User: The target is glutathione S-transferase GST-4.5 from Rhodobacterales.

Target sequence: MTARYRLHYAPDNASLVIRLALEELGVAYETVLVDRRARAQKSPAYLALNPAGLIPVLETPGGAVFETGAILLWLADRHGALAPAPDDPARGTLLKWLFFLSNTLHPAMRMIFYPDQYAGADIDAQARLRTHMQTEAARHLDTLEAAASAHPDLFSGTTPSVIGLYLGPALRWLALYPAGETGWFDLARWPVLQAMAQALETRASASTAARAEGLGSAPFTAPTPADPPEGAAL

Starting nanobody, numbered sequentially along the chain: EVQLVESGGGVVQPGRSLRLSCAASGFSMRFRNMHWVRQAPGKGLEWIGNIFNDGETEYNPSLKSLVTISRDDSTNTLYLQMNSLRAEDTAIYYCARGSLSKSFKTYWGKGTLVTVSS

Predicted structure:
Amino acid sequence: MTARYRLHYAPDNASLVIRLALEELGVAYETVLVDRRARAQKSPAYLALNPAGLIPVLETPGGAVFETGAILLWLADRHGALAPAPDDPARGTLLKWLFFLSNTLHPAMRMIFYPDQYAGADIDAQARLRTHMQTEAARHLDTLEAAASAHPDLFSGTTPSVIGLYLGPALRWLALYPAGETGWFDLARWPVLQAMAQALETRASASTAARAEGLGSAPFTAPTPADPPEGAAL
Amino acid sequence: EVQLVESGGGVVQPGRSLRLSCAASGFSMRFRNMHWVRQAPGKGLEWIGNIFNDGETEYNPSLKSLVTISRDDSTNTLYLQMNSLRAEDTAIYYCARGSLSKSFKTYWGKGTLVTVSS
Repeated sequence: MTARYRLHYAPDNASLVIRLALEELGVAYETVLVDRRARAQKSPAYLALNPAGLIPVLETPGGAVFETGAILLWLADRHGALAPAPDDPARGTLLKWLFFLSNTLHPAMRMIFYPDQYAGADIDAQARLRTHMQTEAARHLDTLEAAASAHPDLFSGTTPSVIGLYLGPALRWLALYPAGETGWFDLARWPVLQAMAQALETRASASTAARAEGLGSAPFTAPTPADPPEGAAL
Repeated sequence: EVQLVESGGGVVQPGRSLRLSCAASGFSMRFRNMHWVRQAPGKGLEWIGNIFNDGETEYNPSLKSLVTISRDDSTNTLYLQMNSLRAEDTAIYYCARGSLSKSFKTYWGKGTLVTVSS
């Protein structure tokens, strides 16, 4: 059997990316619900695992790992799947697109979802930031669409890597959040990414995650708000 | 081209020990986890254990006291030491690279037959 992991999660949060990776790897893990309504991610016990107070955290036999991209890369290298190995010629290409997701796309998404955390209390500044970052996120998706065309193996939906496992949920969140303000986003604009997401959501990993977190039958290409059996997404 | 070739099988008496080897070529084991799996006559595949790239091992709990997996990355070779062999250990023994999940390509050796018989 594989090593035991504990995934600290909240429904439809970045921990979803890690759940998908663990399911694809077929490794044994258990989940620990982080009660966001009680701000459990800011508790002393959680901060001892992740001083940023953010979800996710993966507990491993060697210690806790945080940052979604770091956990993905750590798991891929630990288990020899989901990414080119360090000695593979494609390793550099994997790293640049993984860090594009972590450092470029995901921060833009956070500014769309939580503009108050970036622009402060000024409501007009928040609205300007959100609108600008929607334009930037669309440009980043154009860049990812071109990358997916150039690197079909890394962006495969049928033999997924950490890239697709991160990007599938990202496309879901862009379609859903913030509620009522997603009219700028139309997945059909990026047909290569759409095809990747469609293939990803037919996989057993996606079905298992969708049941566990209440994500619906088409969690990436036709998402609906999470209806989880436990916990809260917001 | 990824290739895995097992050796060291054969007929052994109950109670004896046996060491199997798996020679890997077409890739470096250094960054890979490796598995041993066996299939007894008429049975499904039974996972024996794996060894991580840092040498940490995991074993099937039912076999843990009977087996030891080791690796030599300088010769690109995986080993399975089996002790106190019993008739029920008669099986084809395979080494494998990759995830044993159906979701991923798993590279398998052709196997080596171990027969435990008086």

Reply: All structures and binding outcomes here are computed predictions, not measurements.

User: What does F31D do? The binder's Phe31, in CDR1, rests against the target's Pro86 and Asp87.

Reply: The variant scores below the starting design, which remains the running best. It has no reliable pose, but aspartate probably sacrifices ring packing and repels Asp87.

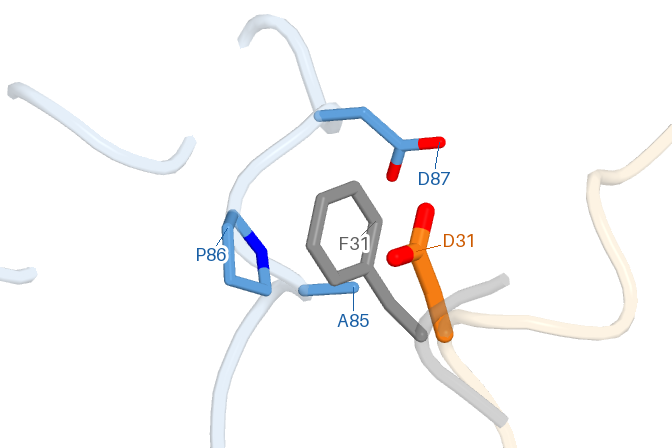
F31D laid onto the earlier pose, with the old side chain gray, the new one orange, and target Ala85, Pro86 and Asp87 blue. Throughout, dashed lines are the polar contacts of just the one model drawn; the text goes by what most predictions agree on, which may be fewer bonds.

User: And S103N? In CDR3, Ser103 only grazes target Glu24 and Arg203.

Reply: Predicted affinity rises sharply, making this the running best. Asn103 hydrogen-bonds to both the backbone and side chain of Glu24, so the longer amide seems to bridge a gap that serine cannot.

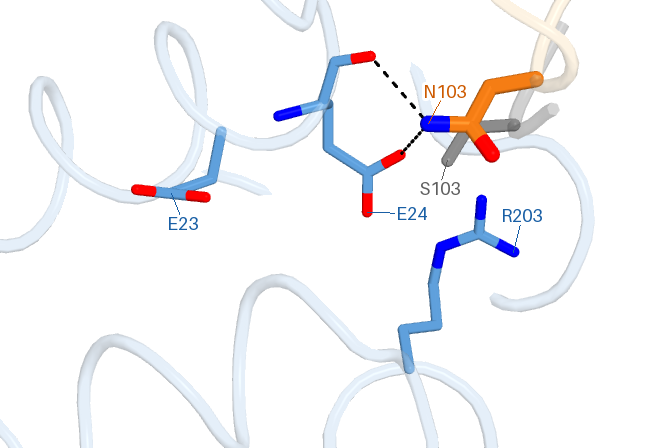
S103N beside target Glu23, Glu24 and Arg203.

User: What about R32W? CDR1's Arg32 forms a salt bridge with target Asp87.

Reply: It is predicted to impair binding severely. The model cannot place the variant confidently, but tryptophan has no charge to pair with Asp87, a likely cause.

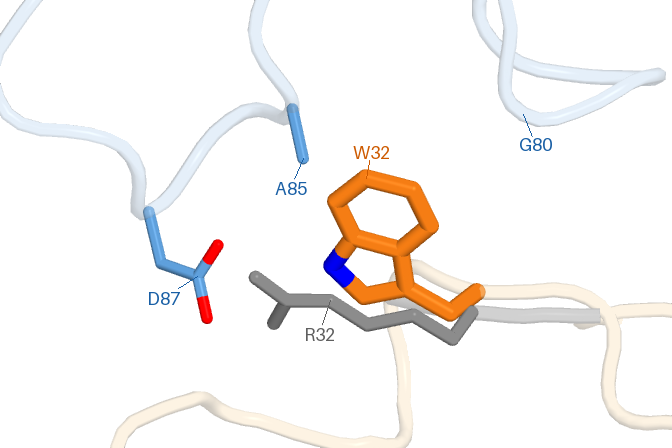
R32W with target Gly80, Ala85 and Asp87.

User: How do N33V and S99E fare together? CDR1's Asn33 hydrogen-bonds to the backbone of target Arg78, while CDR3's Ser99 brushes target Leu25, His79 and Ala81.

Reply: The pair scores far below the running best. Both new residues pack against His79, and Glu99 also hydrogen-bonds to it. Losing the backbone bond or burying a charge might outweigh these contacts, but neither substitution can be singled out.

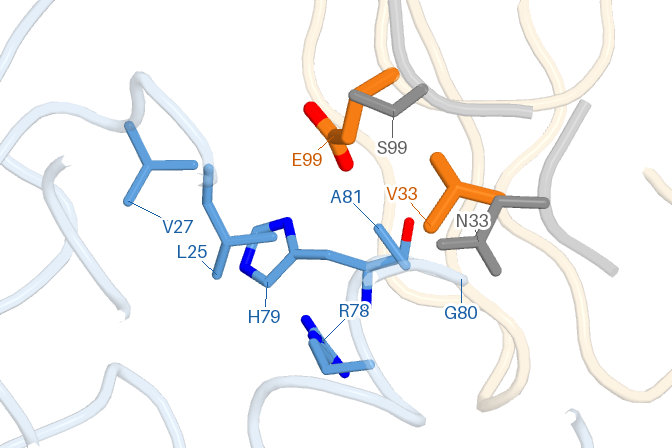
N33V and S99E near target Leu25, Arg78, His79 and Ala81.

User: What if S99P alone replaces that lightly touching serine?

Reply: This is predicted to improve binding and joins S103N in the running best. Pro99 sits against target Gly80 and Ala81. Its compact ring plausibly suits these small loop residues and may stiffen CDR3.

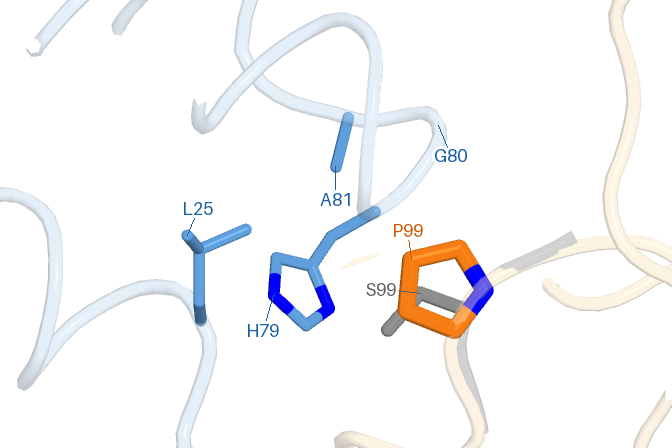
S99P with target Leu25, His79, Gly80 and Ala81.

User: And S28I? Ser28, in CDR1, scarcely reaches target Asp87.

Reply: Predicted affinity falls. Ile28 packs against Asp87 and hydrogen-bonds to it through its own backbone, and binder Phe52 gains contact with target His79. However, binder Asn33 loses its bond to target Arg78, which may cost more than these gains return.

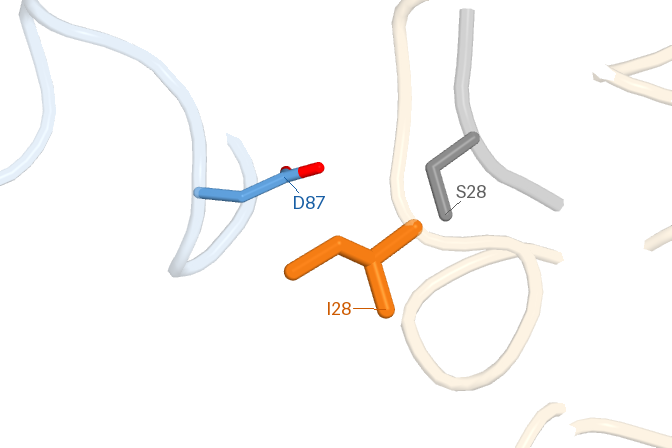
S28I beside target Asp87.

User: What about combining F31M, F52Y and S101N? Phe31 lies on target Pro86 and Asp87, CDR2's Phe52 lies on target Arg4 and Arg78, and CDR3's Ser101 skims target Glu24 and Leu25.

Reply: The variant scores far below the running best. With no dependable pose, contacts cannot explain the drop or assign it to one substitution.

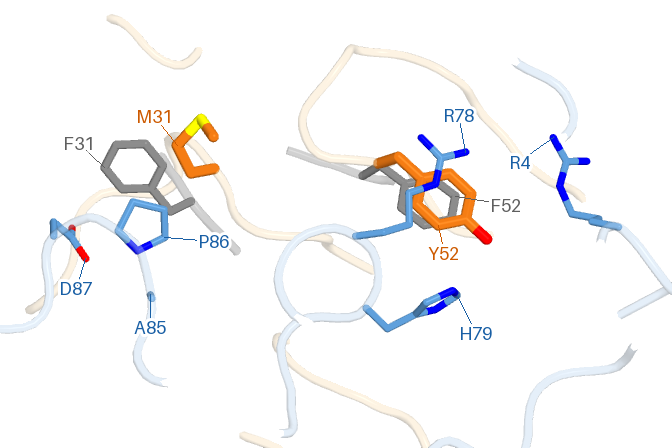
F31M and F52Y with target Arg4, Arg78, Pro86 and Asp87.

User: R32D reverses the charge of the binder arginine paired with target Asp87. What happens?

Reply: Predicted affinity falls steeply. The pose is uncertain, but attraction to Asp87 presumably turns into repulsion.

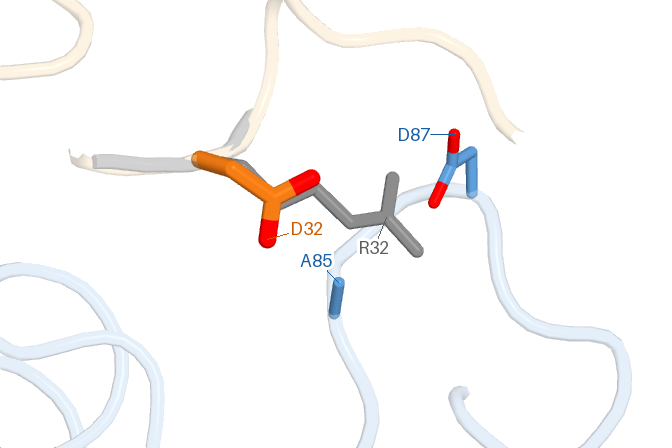
R32D laid onto the earlier pose, near target Ala85 and Asp87.

User: And R32H, at the same salt bridge?

Reply: It too is predicted to impair binding greatly. His32 merely grazes target Ala85, and the bridge is gone. Histidine is shorter and mostly neutral, so the replacements tried here all suggest a need for arginine's positive charge and reach.

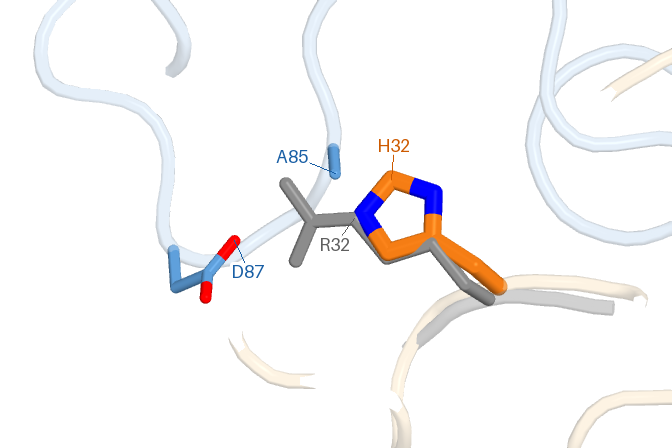
R32H beside target Ala85 and Asp87.

User: What does F31S do, replacing the binder ring that covers target Pro86 and Asp87?

Reply: It scores far below the running best. Ser31 makes no lasting contact. Binder Asn33 loses its bond to target Arg78 and, like Phe52, settles against target His79, while binder Asn53 bonds to the backbone of target Asp77. Since serine is neutral, losing the ring appears costly even without charge repulsion.

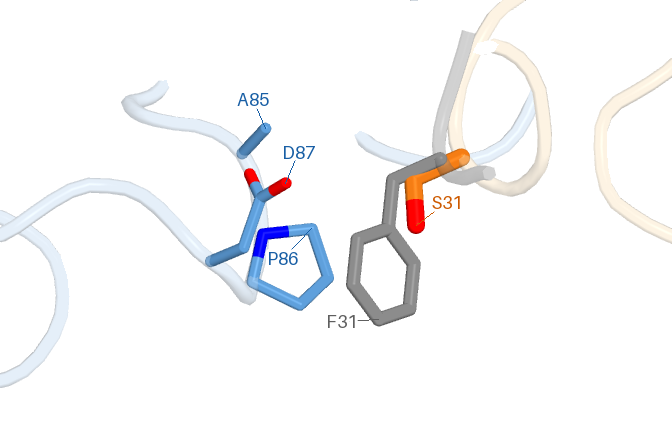
F31S with target Ala85, Pro86 and Asp87.

User: How about E58G? In the running best, CDR2's Glu58 makes a salt bridge with target Arg4.

Reply: Predicted affinity falls a long way. Gly58 hardly meets Arg4. Again, binder Asn33 gives up its bond to target Arg78 and joins Phe52 against target His79. The missing charge pair is the likeliest cause, though glycine may also loosen the backbone.

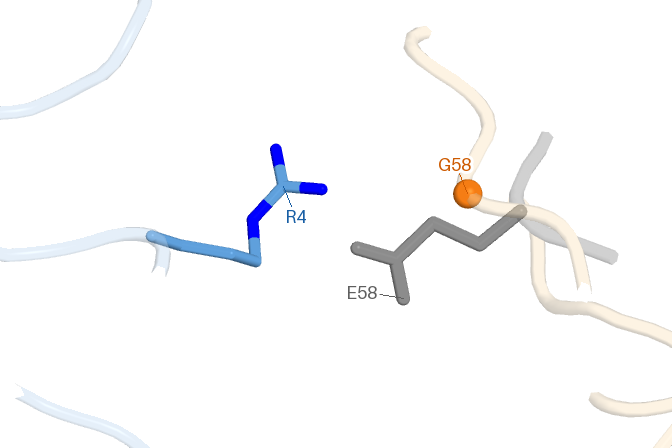
E58G beside target Arg4.

User: And N103P? Binder Asn103 currently hydrogen-bonds to the backbone of target Glu24.

Reply: The substitution is predicted to impair binding heavily. Pro103 makes only glancing contact with target Glu24, Thr159 and Arg203. Proline cannot donate a hydrogen bond, which supports the idea that asparagine's amide anchors this spot.

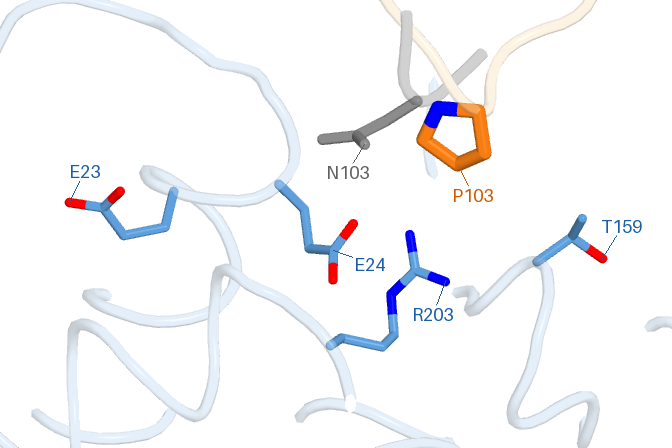
N103P among target Glu23, Glu24, Thr159 and Arg203.

User: What about S28I with N33L? Binder Ser28 lightly touches target Asp87, and Asn33 bonds to the backbone of target Arg78.

Reply: Together they score above the running best, and both are kept. Ile28 again makes its packing and backbone bond with Asp87, and Leu33 lies against target His79. Binder Arg32 gains packing with target Ala85, while Pro99 loses it with target Gly80. Because S28I alone scores below the same parent, N33L makes the difference in this pairing, perhaps by replacing an easily lost hydrogen bond with nonpolar packing.

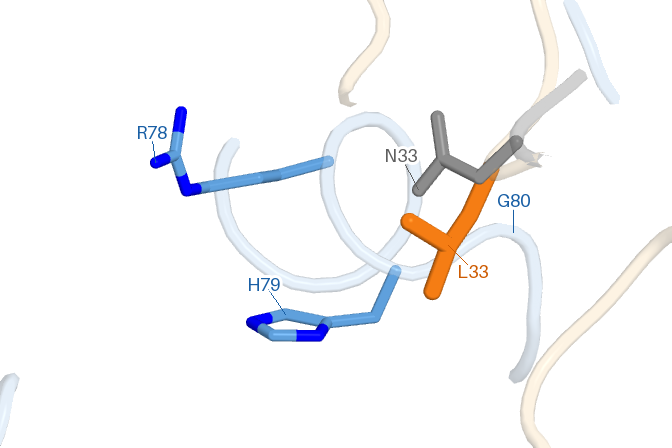
N33L with target Arg78, His79 and Gly80.

User: And M29I, S101T and T106P together? CDR1's Met29 and CDR3's Thr106 have no stable target contact, and Ser101 brushes target Glu24 and Leu25.

Reply: Predicted affinity rises, and all three enter the running best. Thr101 hydrogen-bonds to the backbone of Leu25 and packs against target Gly26, while Ile29 and Pro106 stay off the interface. Threonine offers the most visible explanation, but the others could help by shaping the loops, so the credit is unresolved.

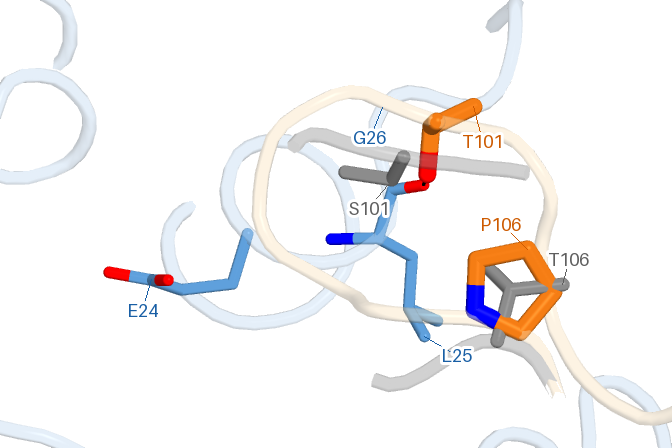
S101T and T106P with target Glu24, Leu25 and Gly26.

User: What does F104P do? CDR3's Phe104 nestles among target Glu24, Leu25, Ala81 and Leu82.

Reply: It scores far below the running best. Pro104 only skims Ala81. Binder Thr101 loses its contacts with target Leu25 and Gly26, and Glu58 its salt bridge with target Arg4. The large ring probably both fills this mostly nonpolar patch and steadies the wider interface.

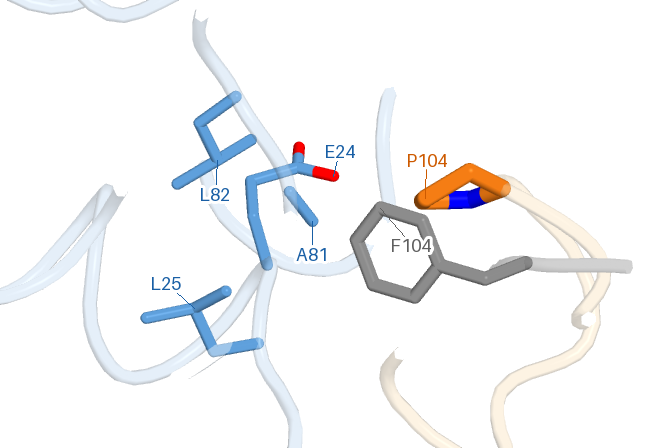
F104P among target Glu24, Leu25, Ala81 and Leu82.

User: And F31Y, adding a hydroxyl to the binder ring on target Pro86 and Asp87?

Reply: Predicted affinity is essentially unchanged, so the running best keeps phenylalanine. Tyr31 covers the same residues, suggesting that the ring matters and the hydroxyl adds little.

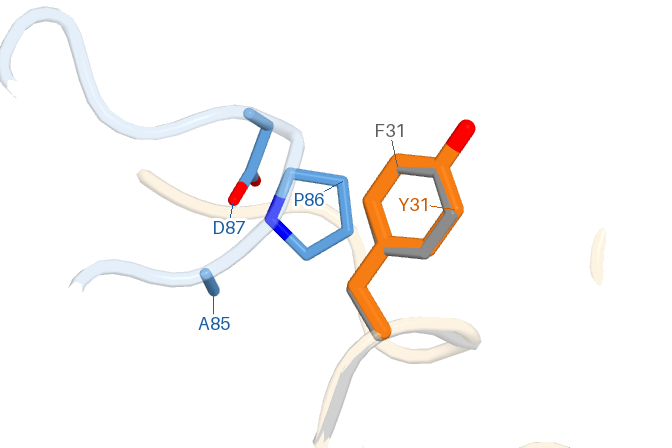
F31Y beside target Ala85, Pro86 and Asp87.

User: Which design is best overall?

Reply: The variant carrying S28I, M29I, N33L, S99P, S101T, S103N and T106P scores far above the start, with a confidently predicted interface.

Its sequence: EVQLVESGGGVVQPGRSLRLSCAASGFIIRFRLMHWVRQAPGKGLEWIGNIFNDGETEYNPSLKSLVTISRDDSTNTLYLQMNSLRAEDTAIYYCARGPLTKNFKPYWGKGTLVTVSS

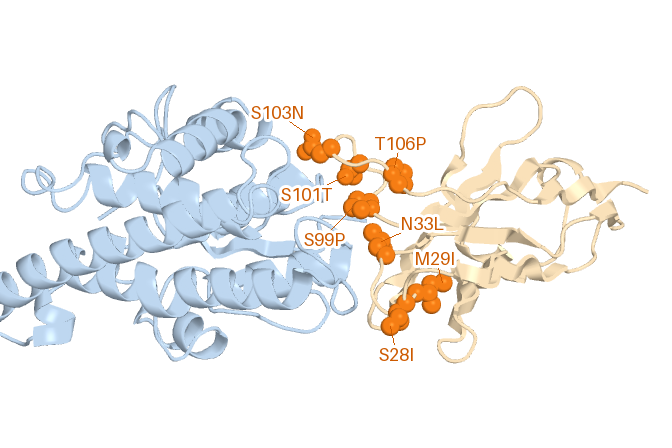
The final complex, with the target pale blue, the binder pale orange, and side chains that differ from the start as orange spheres.

User: What does this target want from a binder?

Reply: The predictions favor complementary charges: binder Arg32 facing target Asp87, and binder Glu58 facing target Arg4. The binder's Asp54 and Glu56 also pair with target Arg78, though no variant tests them.

They also favor aromatic packing, with phenylalanine or tyrosine at binder position 31 over target Pro86, and Phe104 on the patch around target Leu25 and Leu82. Compact Pro99 suits target Ala81, and Leu33, alongside Ile28, suits target His79. Asn103 supplies a hydrogen-bond donor for target Glu24, and Thr101 may help similarly at target Leu25.

The predictions argue against breaking the tested salt bridges, shrinking the rings at binder positions 31 and 104, or placing proline at 103. Extra contacts alone are a poor guide, since a gain at one position can come with a loss at another.